Minibinder variants against a DUF3846 domain-containing protein

The target is a DUF3846 domain-containing protein from Pseudomonadota.

Target sequence: MNTNYTVIRPDGTELNLHMDLPAAPTLQTLRSLIVPHLDGGDLEQVGVLHNGKGTDMFVDEEGLLKRLPRNDKATDIYRAHYLKQNPGVEPEQLGFIAGTAVIFDRRVWF

Starting binder: MKLLMTIDINQKGKTFSGDIYQPDPDDPNILLVIFPNDGVTLTVKTENGKKKIVKIESKEEKLSPEKREAIETLAESFGIKIVN

Backbone model:
């Protein structure tokens, strides 16, 4: 199944990767694709809306604890989903994404 | 030679497009990253579970600053060490 995923670095650099993956990849496969881009942590899944679709974002599970730099692009994607579900919340009251984020073009976390 | 994935690196308004191959189907420890529009080929070797860029080939004798930066971004993002 043709799958695109984007690595968004905190400095705004994006790497767009395209490959053939199973419809439901194993956790081992997902970790092999995602963890090399993180800062030594394991992945944490975050559900988001991206390009009008519910997809999966992955971040370093310890990113906030490690004080990784804020990722403005990933934070905007994260907050946009939350604000759509919760109108009237001020964006500044929401959490943010720390470090590199990896976003798939489809759901891969089941 | 098996194509494993393609990659677009978008950095500072510039895009570098590469193809990642496993040239020997029986040796997963050697990968080639080819940037066909930029005349650059990287050889990546895995030793003891760690990936290293062991060779950088360019059509031109010197890499431009932008191409060096793209290679460094690729290496940093994938946790690959550049050796020379």
């Amino acid at each position: 199944m043709n799958t695109n995923y984007t690595v968004i670095r905190p400095d705004g650099t994006e790497l767009n990767l395209h490959m053939d993956l199973p419809a439901a990849p194993t956790l081992q496969t997902l970790r092999s694709l995602i963890v090399p881009h993180l800062d030594g942590g394991d992945l944490e899944q975050v559900g988001v809306l991206h390009n009008g679709k519910g997809t999966d974002m992955f971040v370093d599970e310890e990113g906030l604890l490690k004080r990784l730099p804020r990722n403005d692009k990933a934070t905007d994607i994260y907050r946009a989903h939350y604000l759509k579900q919760n109108p009237g919340v001020e964006p500044e009251q929401l959490g943010f994404i720390a470090g590199t984020a990896v976003i798939f073009d489809r759901r891969v976390w089941f | 030679m098996k194509l494993l994935m393609t990659i677009d690196i978008n950095q500072k308004g510039k895009t570098f497009s590469g193809d990642i191959y496993q040239p020997d189907p029986d040796d997963p420890n050697i990968l080639l990253v080819i940037f066909p529009n930029d005349g650059v080929t990287l050889t990546v070797k895995t030793e003891n579970g760690k990936k290293k860029i062991v060779k950088i080939e360019s059509k031109e004798e010197k890499l431009s600053p932008e191409k060096r930066e793209a290679i460094e971004t690729l290496a940093e993002s994938f946790g690959i060490k550049i050796v020379n």

All structures and binding outcomes here are predicted, and none has been measured.

Round 1 makes I9->Y in the binder's first strand, and the variant is predicted to bind far worse than the start. I9 rests against target L15, whereas with tyrosine the binder cannot be placed reliably. The rigid aromatic ring may be too bulky for this spot.

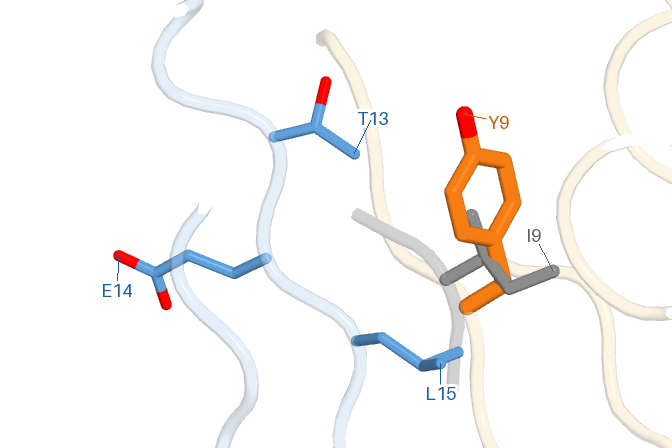
I9->Y near target T13, E14 and L15, with the old side chain gray, the new one orange and target residues blue. Throughout, dashed lines are the polar contacts of just the one model drawn; the discussion ignores those that don't recur across predictions.

Round 2 tries D8->L, which is predicted to be strongly deleterious. Binder D8 pairs its backbone with that of target N16, and the leucine variant has no dependable binding mode. Leucine could make the same hydrogen bond, so that contact does not explain the loss.

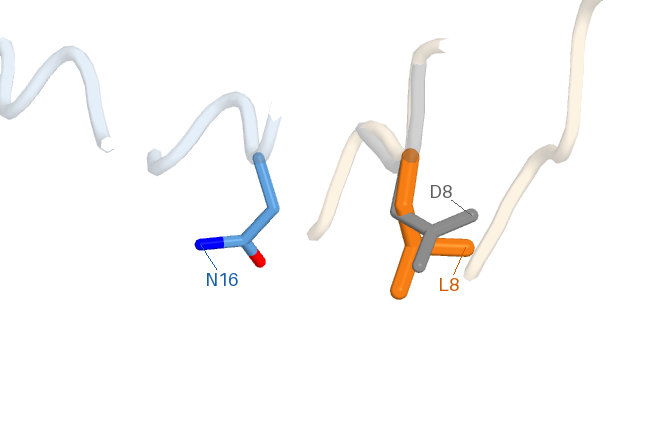
D8->L beside target N16.

In round 3, D8->P is also predicted to bind far worse. The backbone pairing with target N16 gives way to an uncertain placement. Proline lacks an amide hydrogen and tends to distort strands, though the leucine result suggests that the aspartate side chain matters too.

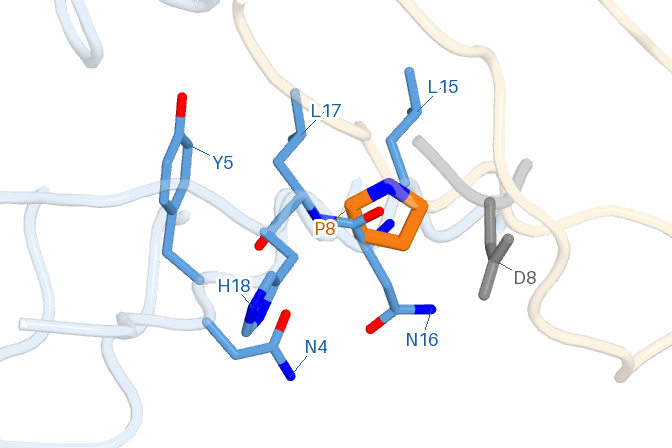
D8->P laid onto the earlier design's pose, with target N4, Y5 and L15 through H18.

Round 4 puts F78->H into the binder's helix, with a large deleterious effect predicted. F78 lies against target L17 and H37, while the histidine variant yields no trustworthy complex. A smaller, polar ring is probably a poor partner for the nonpolar leucine.

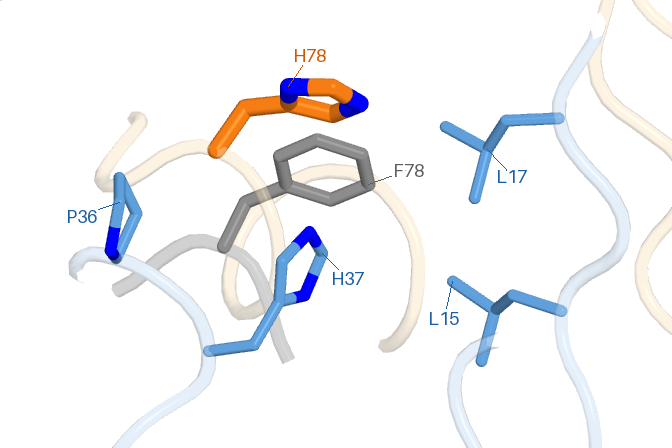
F78->H among target L15, L17, P36 and H37.

With Q11->V in round 5, the design is predicted to bind worse. Binder Q11 leans on target T13, but valine finds no lasting contact, and the neighboring backbone hydrogen bond between binder N10 and target E14 disappears. The longer glutamine may help hold this end of the strand in place.

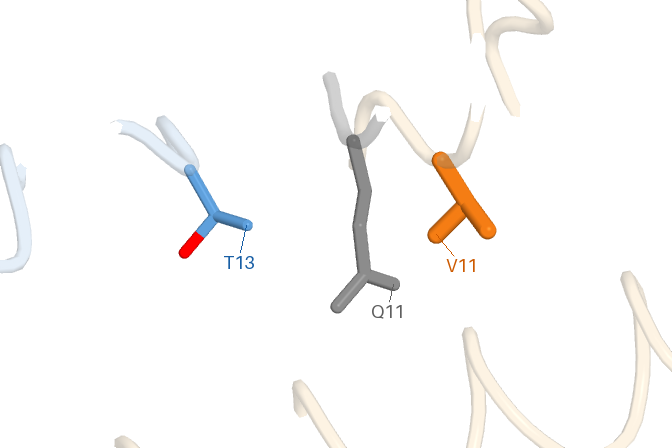
Q11->V near target T13.

Round 6 tests E76->D in the helix. It is predicted to be beneficial, and this variant replaces the start as the running best. Binder E76 lies along target R9 and forms a salt bridge with it, whereas D76 keeps the charge but only grazes the arginine. The reduced contact does not account for the gain.

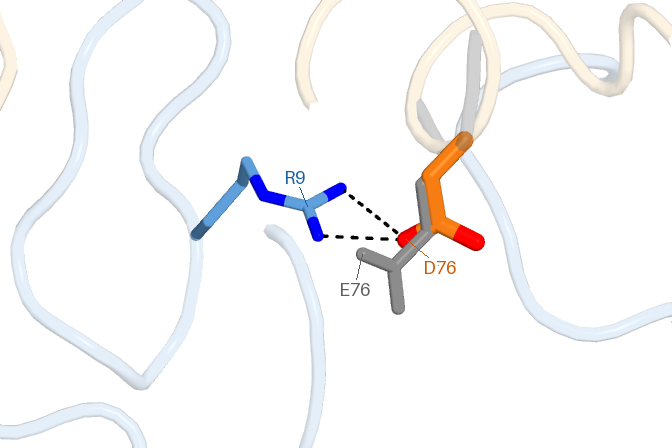
E76->D beside target R9.

Round 7 adds D19->G in the binder's second strand, which is predicted to bind better and is carried forward with E76->D. Neither aspartate nor glycine here has a persistent target contact. Elsewhere, binder T73 comes to rest on target R9, and binder I7 loses touch with target L15. The benefit is presumably indirect, perhaps a shift in how the binder sits.

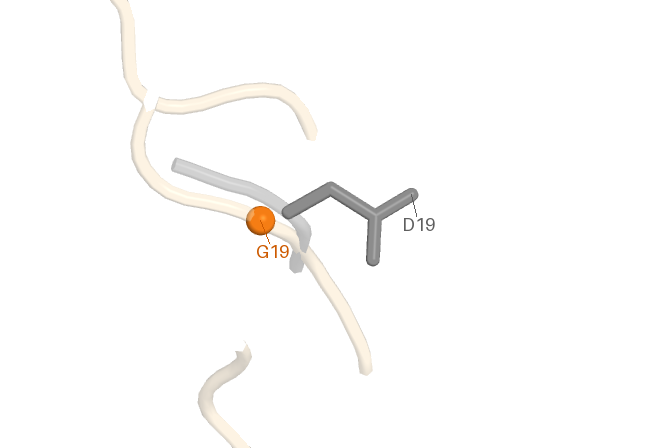
D19->G, with no target residue near enough to draw.

Round 8 makes I7->W in the first strand and is predicted to bind far worse than the running best. Both side chains touch target L17. However, binder M5 loses target L17 and Y5, both of which it reaches in the running best, and target R9 trades its contact with binder T73 for a hydrogen bond to binder S77. The large indole seems to disturb the surrounding fit.

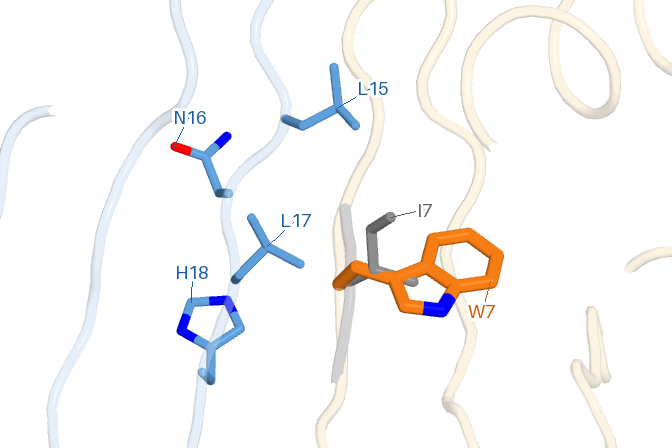
I7->W against target L15, N16, L17 and H18.

D76->Q, in round 9, is predicted to be deleterious. In the running best, which now includes G19, binder D76 forms a salt bridge with target R9. Glutamine hydrogen-bonds to that arginine and lies against it, but has no charge. Binder T73 also leaves target R9, and binder M5 leaves target Y5. Together with the glutamate result, this suggests that both short length and negative charge are useful here.

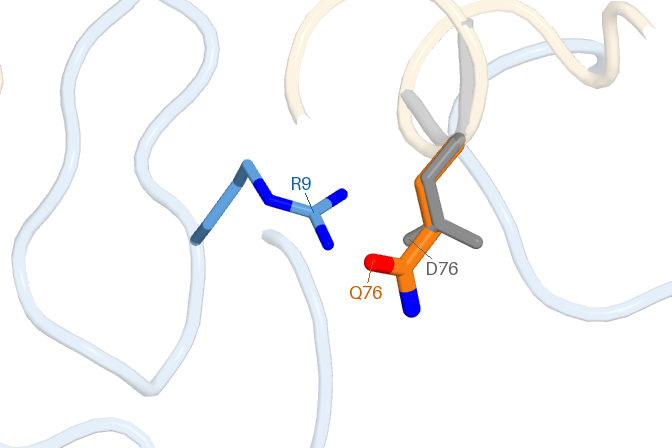
D76->Q next to target R9.

Round 10 introduces M5->L, and the prediction is for worse binding. Binder M5 nestles among target Y5, L17 and M19, while leucine only brushes these residues and target H18. Methionine's longer, flexible chain probably reaches this hydrophobic patch more easily.

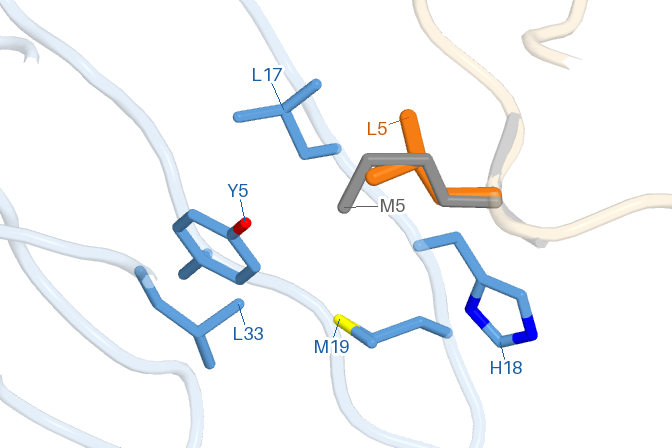
M5->L with target Y5, L17, H18, M19 and L33.

In round 11, I9->M is predicted to be neutral and is not kept. Methionine preserves the contact with target L15 and adds target T13. Binder I7 regains target L15 and binder D8 gains a backbone hydrogen bond to target N16, while binder M5 loses target Y5. A flexible nonpolar chain apparently fits where tyrosine does not, though the added contacts bring no net advantage.

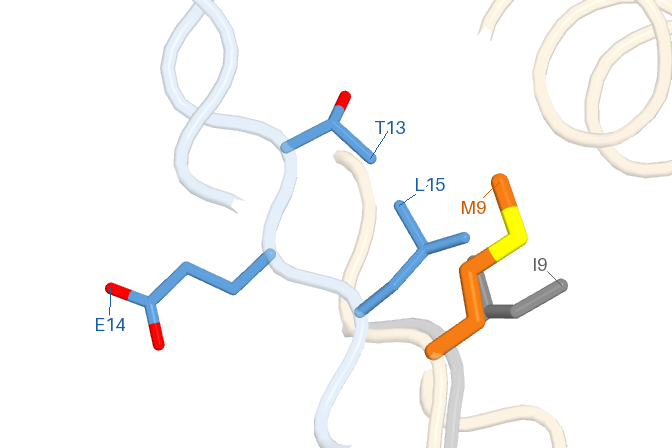
I9->M near target T13, E14 and L15.

Round 12 tries I7->A, a mutation predicted to be strongly deleterious. Binder I7 sits against target L17, and with alanine no reliable arrangement of the two chains emerges. Given the tryptophan result, the position seems to need a medium-sized hydrophobic side chain, with a methyl group filling too little space.

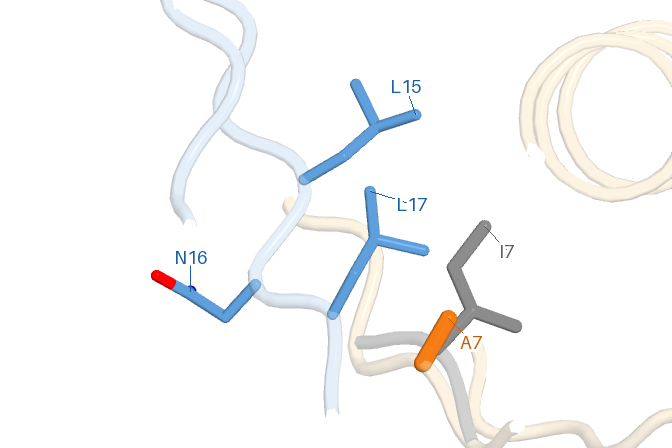
I7->A beside target L15, N16 and L17.

Round 13 places G79->K in the loop after the binder's helix. The variant is predicted to bind better and becomes the running best. Glycine hardly reaches target P36, whereas lysine hydrogen-bonds to the backbone of target P36 and L38. Carbonyls exposed at the end of a helix suit a positively charged donor, which may outweigh the lost contact between binder M5 and target Y5.

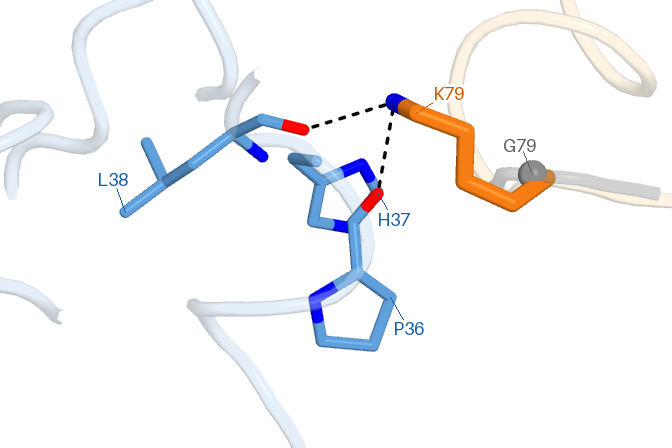
G79->K with target P36, H37 and L38.

For T73->V in round 14, worse binding is predicted. Binder T73 rests on target R9, while valine touches target T13 instead. Binder K79 gains a hydrogen bond to the backbone of target H37, but this does not compensate. Since threonine and valine are similar in size, the hydroxyl may be what suits the charged surroundings of the arginine.

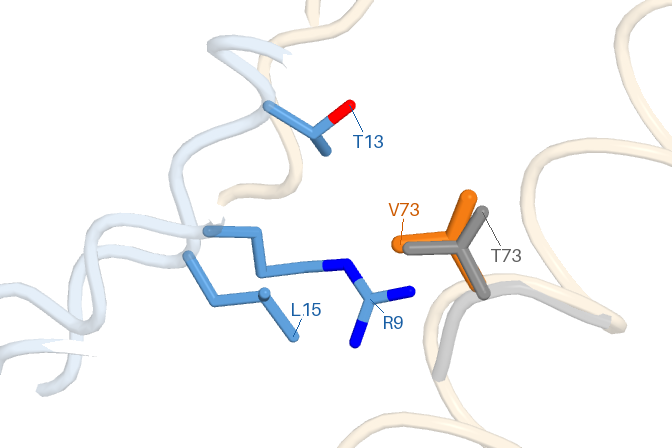
T73->V among target R9, T13 and L15.

Round 15 makes N10->S, which is predicted to be neutral and leaves the running best unchanged. Both residues form the same backbone hydrogen bond with target E14. That bond does not involve the side chain, which probably explains why one small polar residue can replace another.

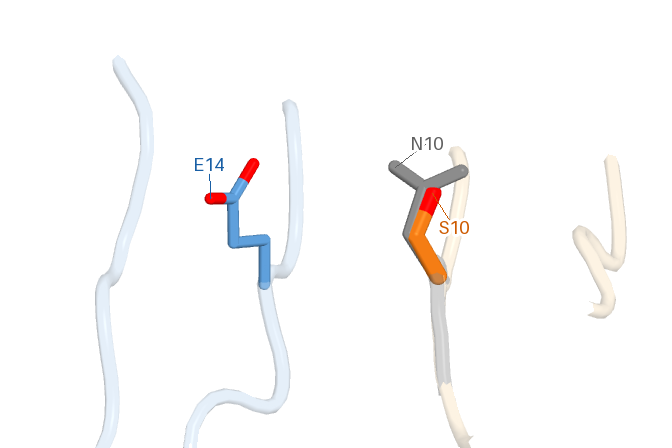
N10->S beside target E14.

In round 16, K79->H is predicted to be deleterious. Histidine keeps the hydrogen bonds to the backbone of target P36 and L38 and also presses against target H37. Along the binder's helix, however, T73 loses its contact with target R9, D76 loses its salt bridge, and F78 comes away from target L17. Bonding through a shorter, stiffer side chain may pull the helix out of position.

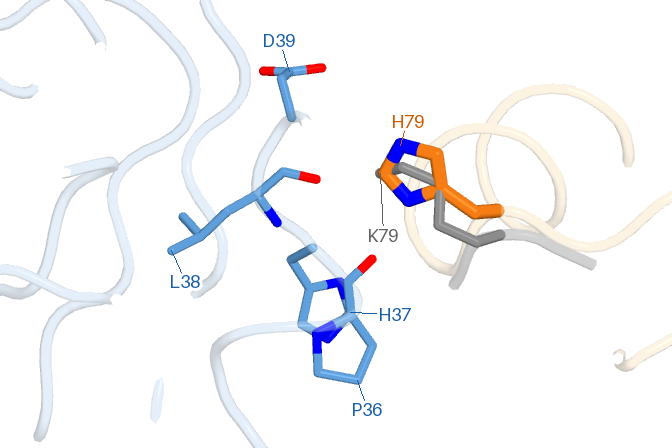
K79->H near target P36, H37, L38 and D39.

The best design overall carries D19->G/E76->D/G79->K and is predicted to bind far better than the start, with a confidently modelled interface.

Final binder: MKLLMTIDINQKGKTFSGGIYQPDPDDPNILLVIFPNDGVTLTVKTENGKKKIVKIESKEEKLSPEKREAIETLADSFKIKIVN

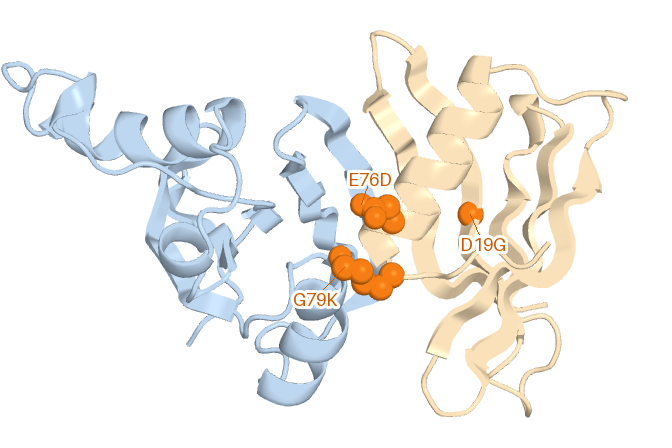
The whole final complex, with the target pale blue, the binder pale orange and side chains that differ from the start as orange spheres.

Against this target, the predictions favor a binder strand paired with the target's strand, through backbone hydrogen bonds from binder T6, D8 and N10 to target H18, N16 and E14. The binder side chains alternating with these need the right size and reach: methionine at 5 toward target M19, isoleucine at 7 on target L17, isoleucine or methionine at 9 on target L15, and glutamine at 11 on target T13. Binder position 10 accepts asparagine or serine, while position 8 does best as aspartate.

On the binder's helix, the predictions favor threonine at 73 and a short acidic residue at 76 beside target R9, and phenylalanine at 78 against target L17 and H37. Binder S77, which is never varied, touches target L15 and hydrogen-bonds to target H37. Lysine at binder position 79 supplies a long, flexible donor for the backbone of target P36 and L38, and glycine at binder position 19 appears to help from outside the interface.

The binder substitutions most strongly disfavored are large aromatics at 7 or 9, alanine at 7, leucine or proline at 8, and histidine at 78. Leucine at 5, valine at 11 or 73, glutamine at 76 and histidine at 79 are also predicted to weaken binding.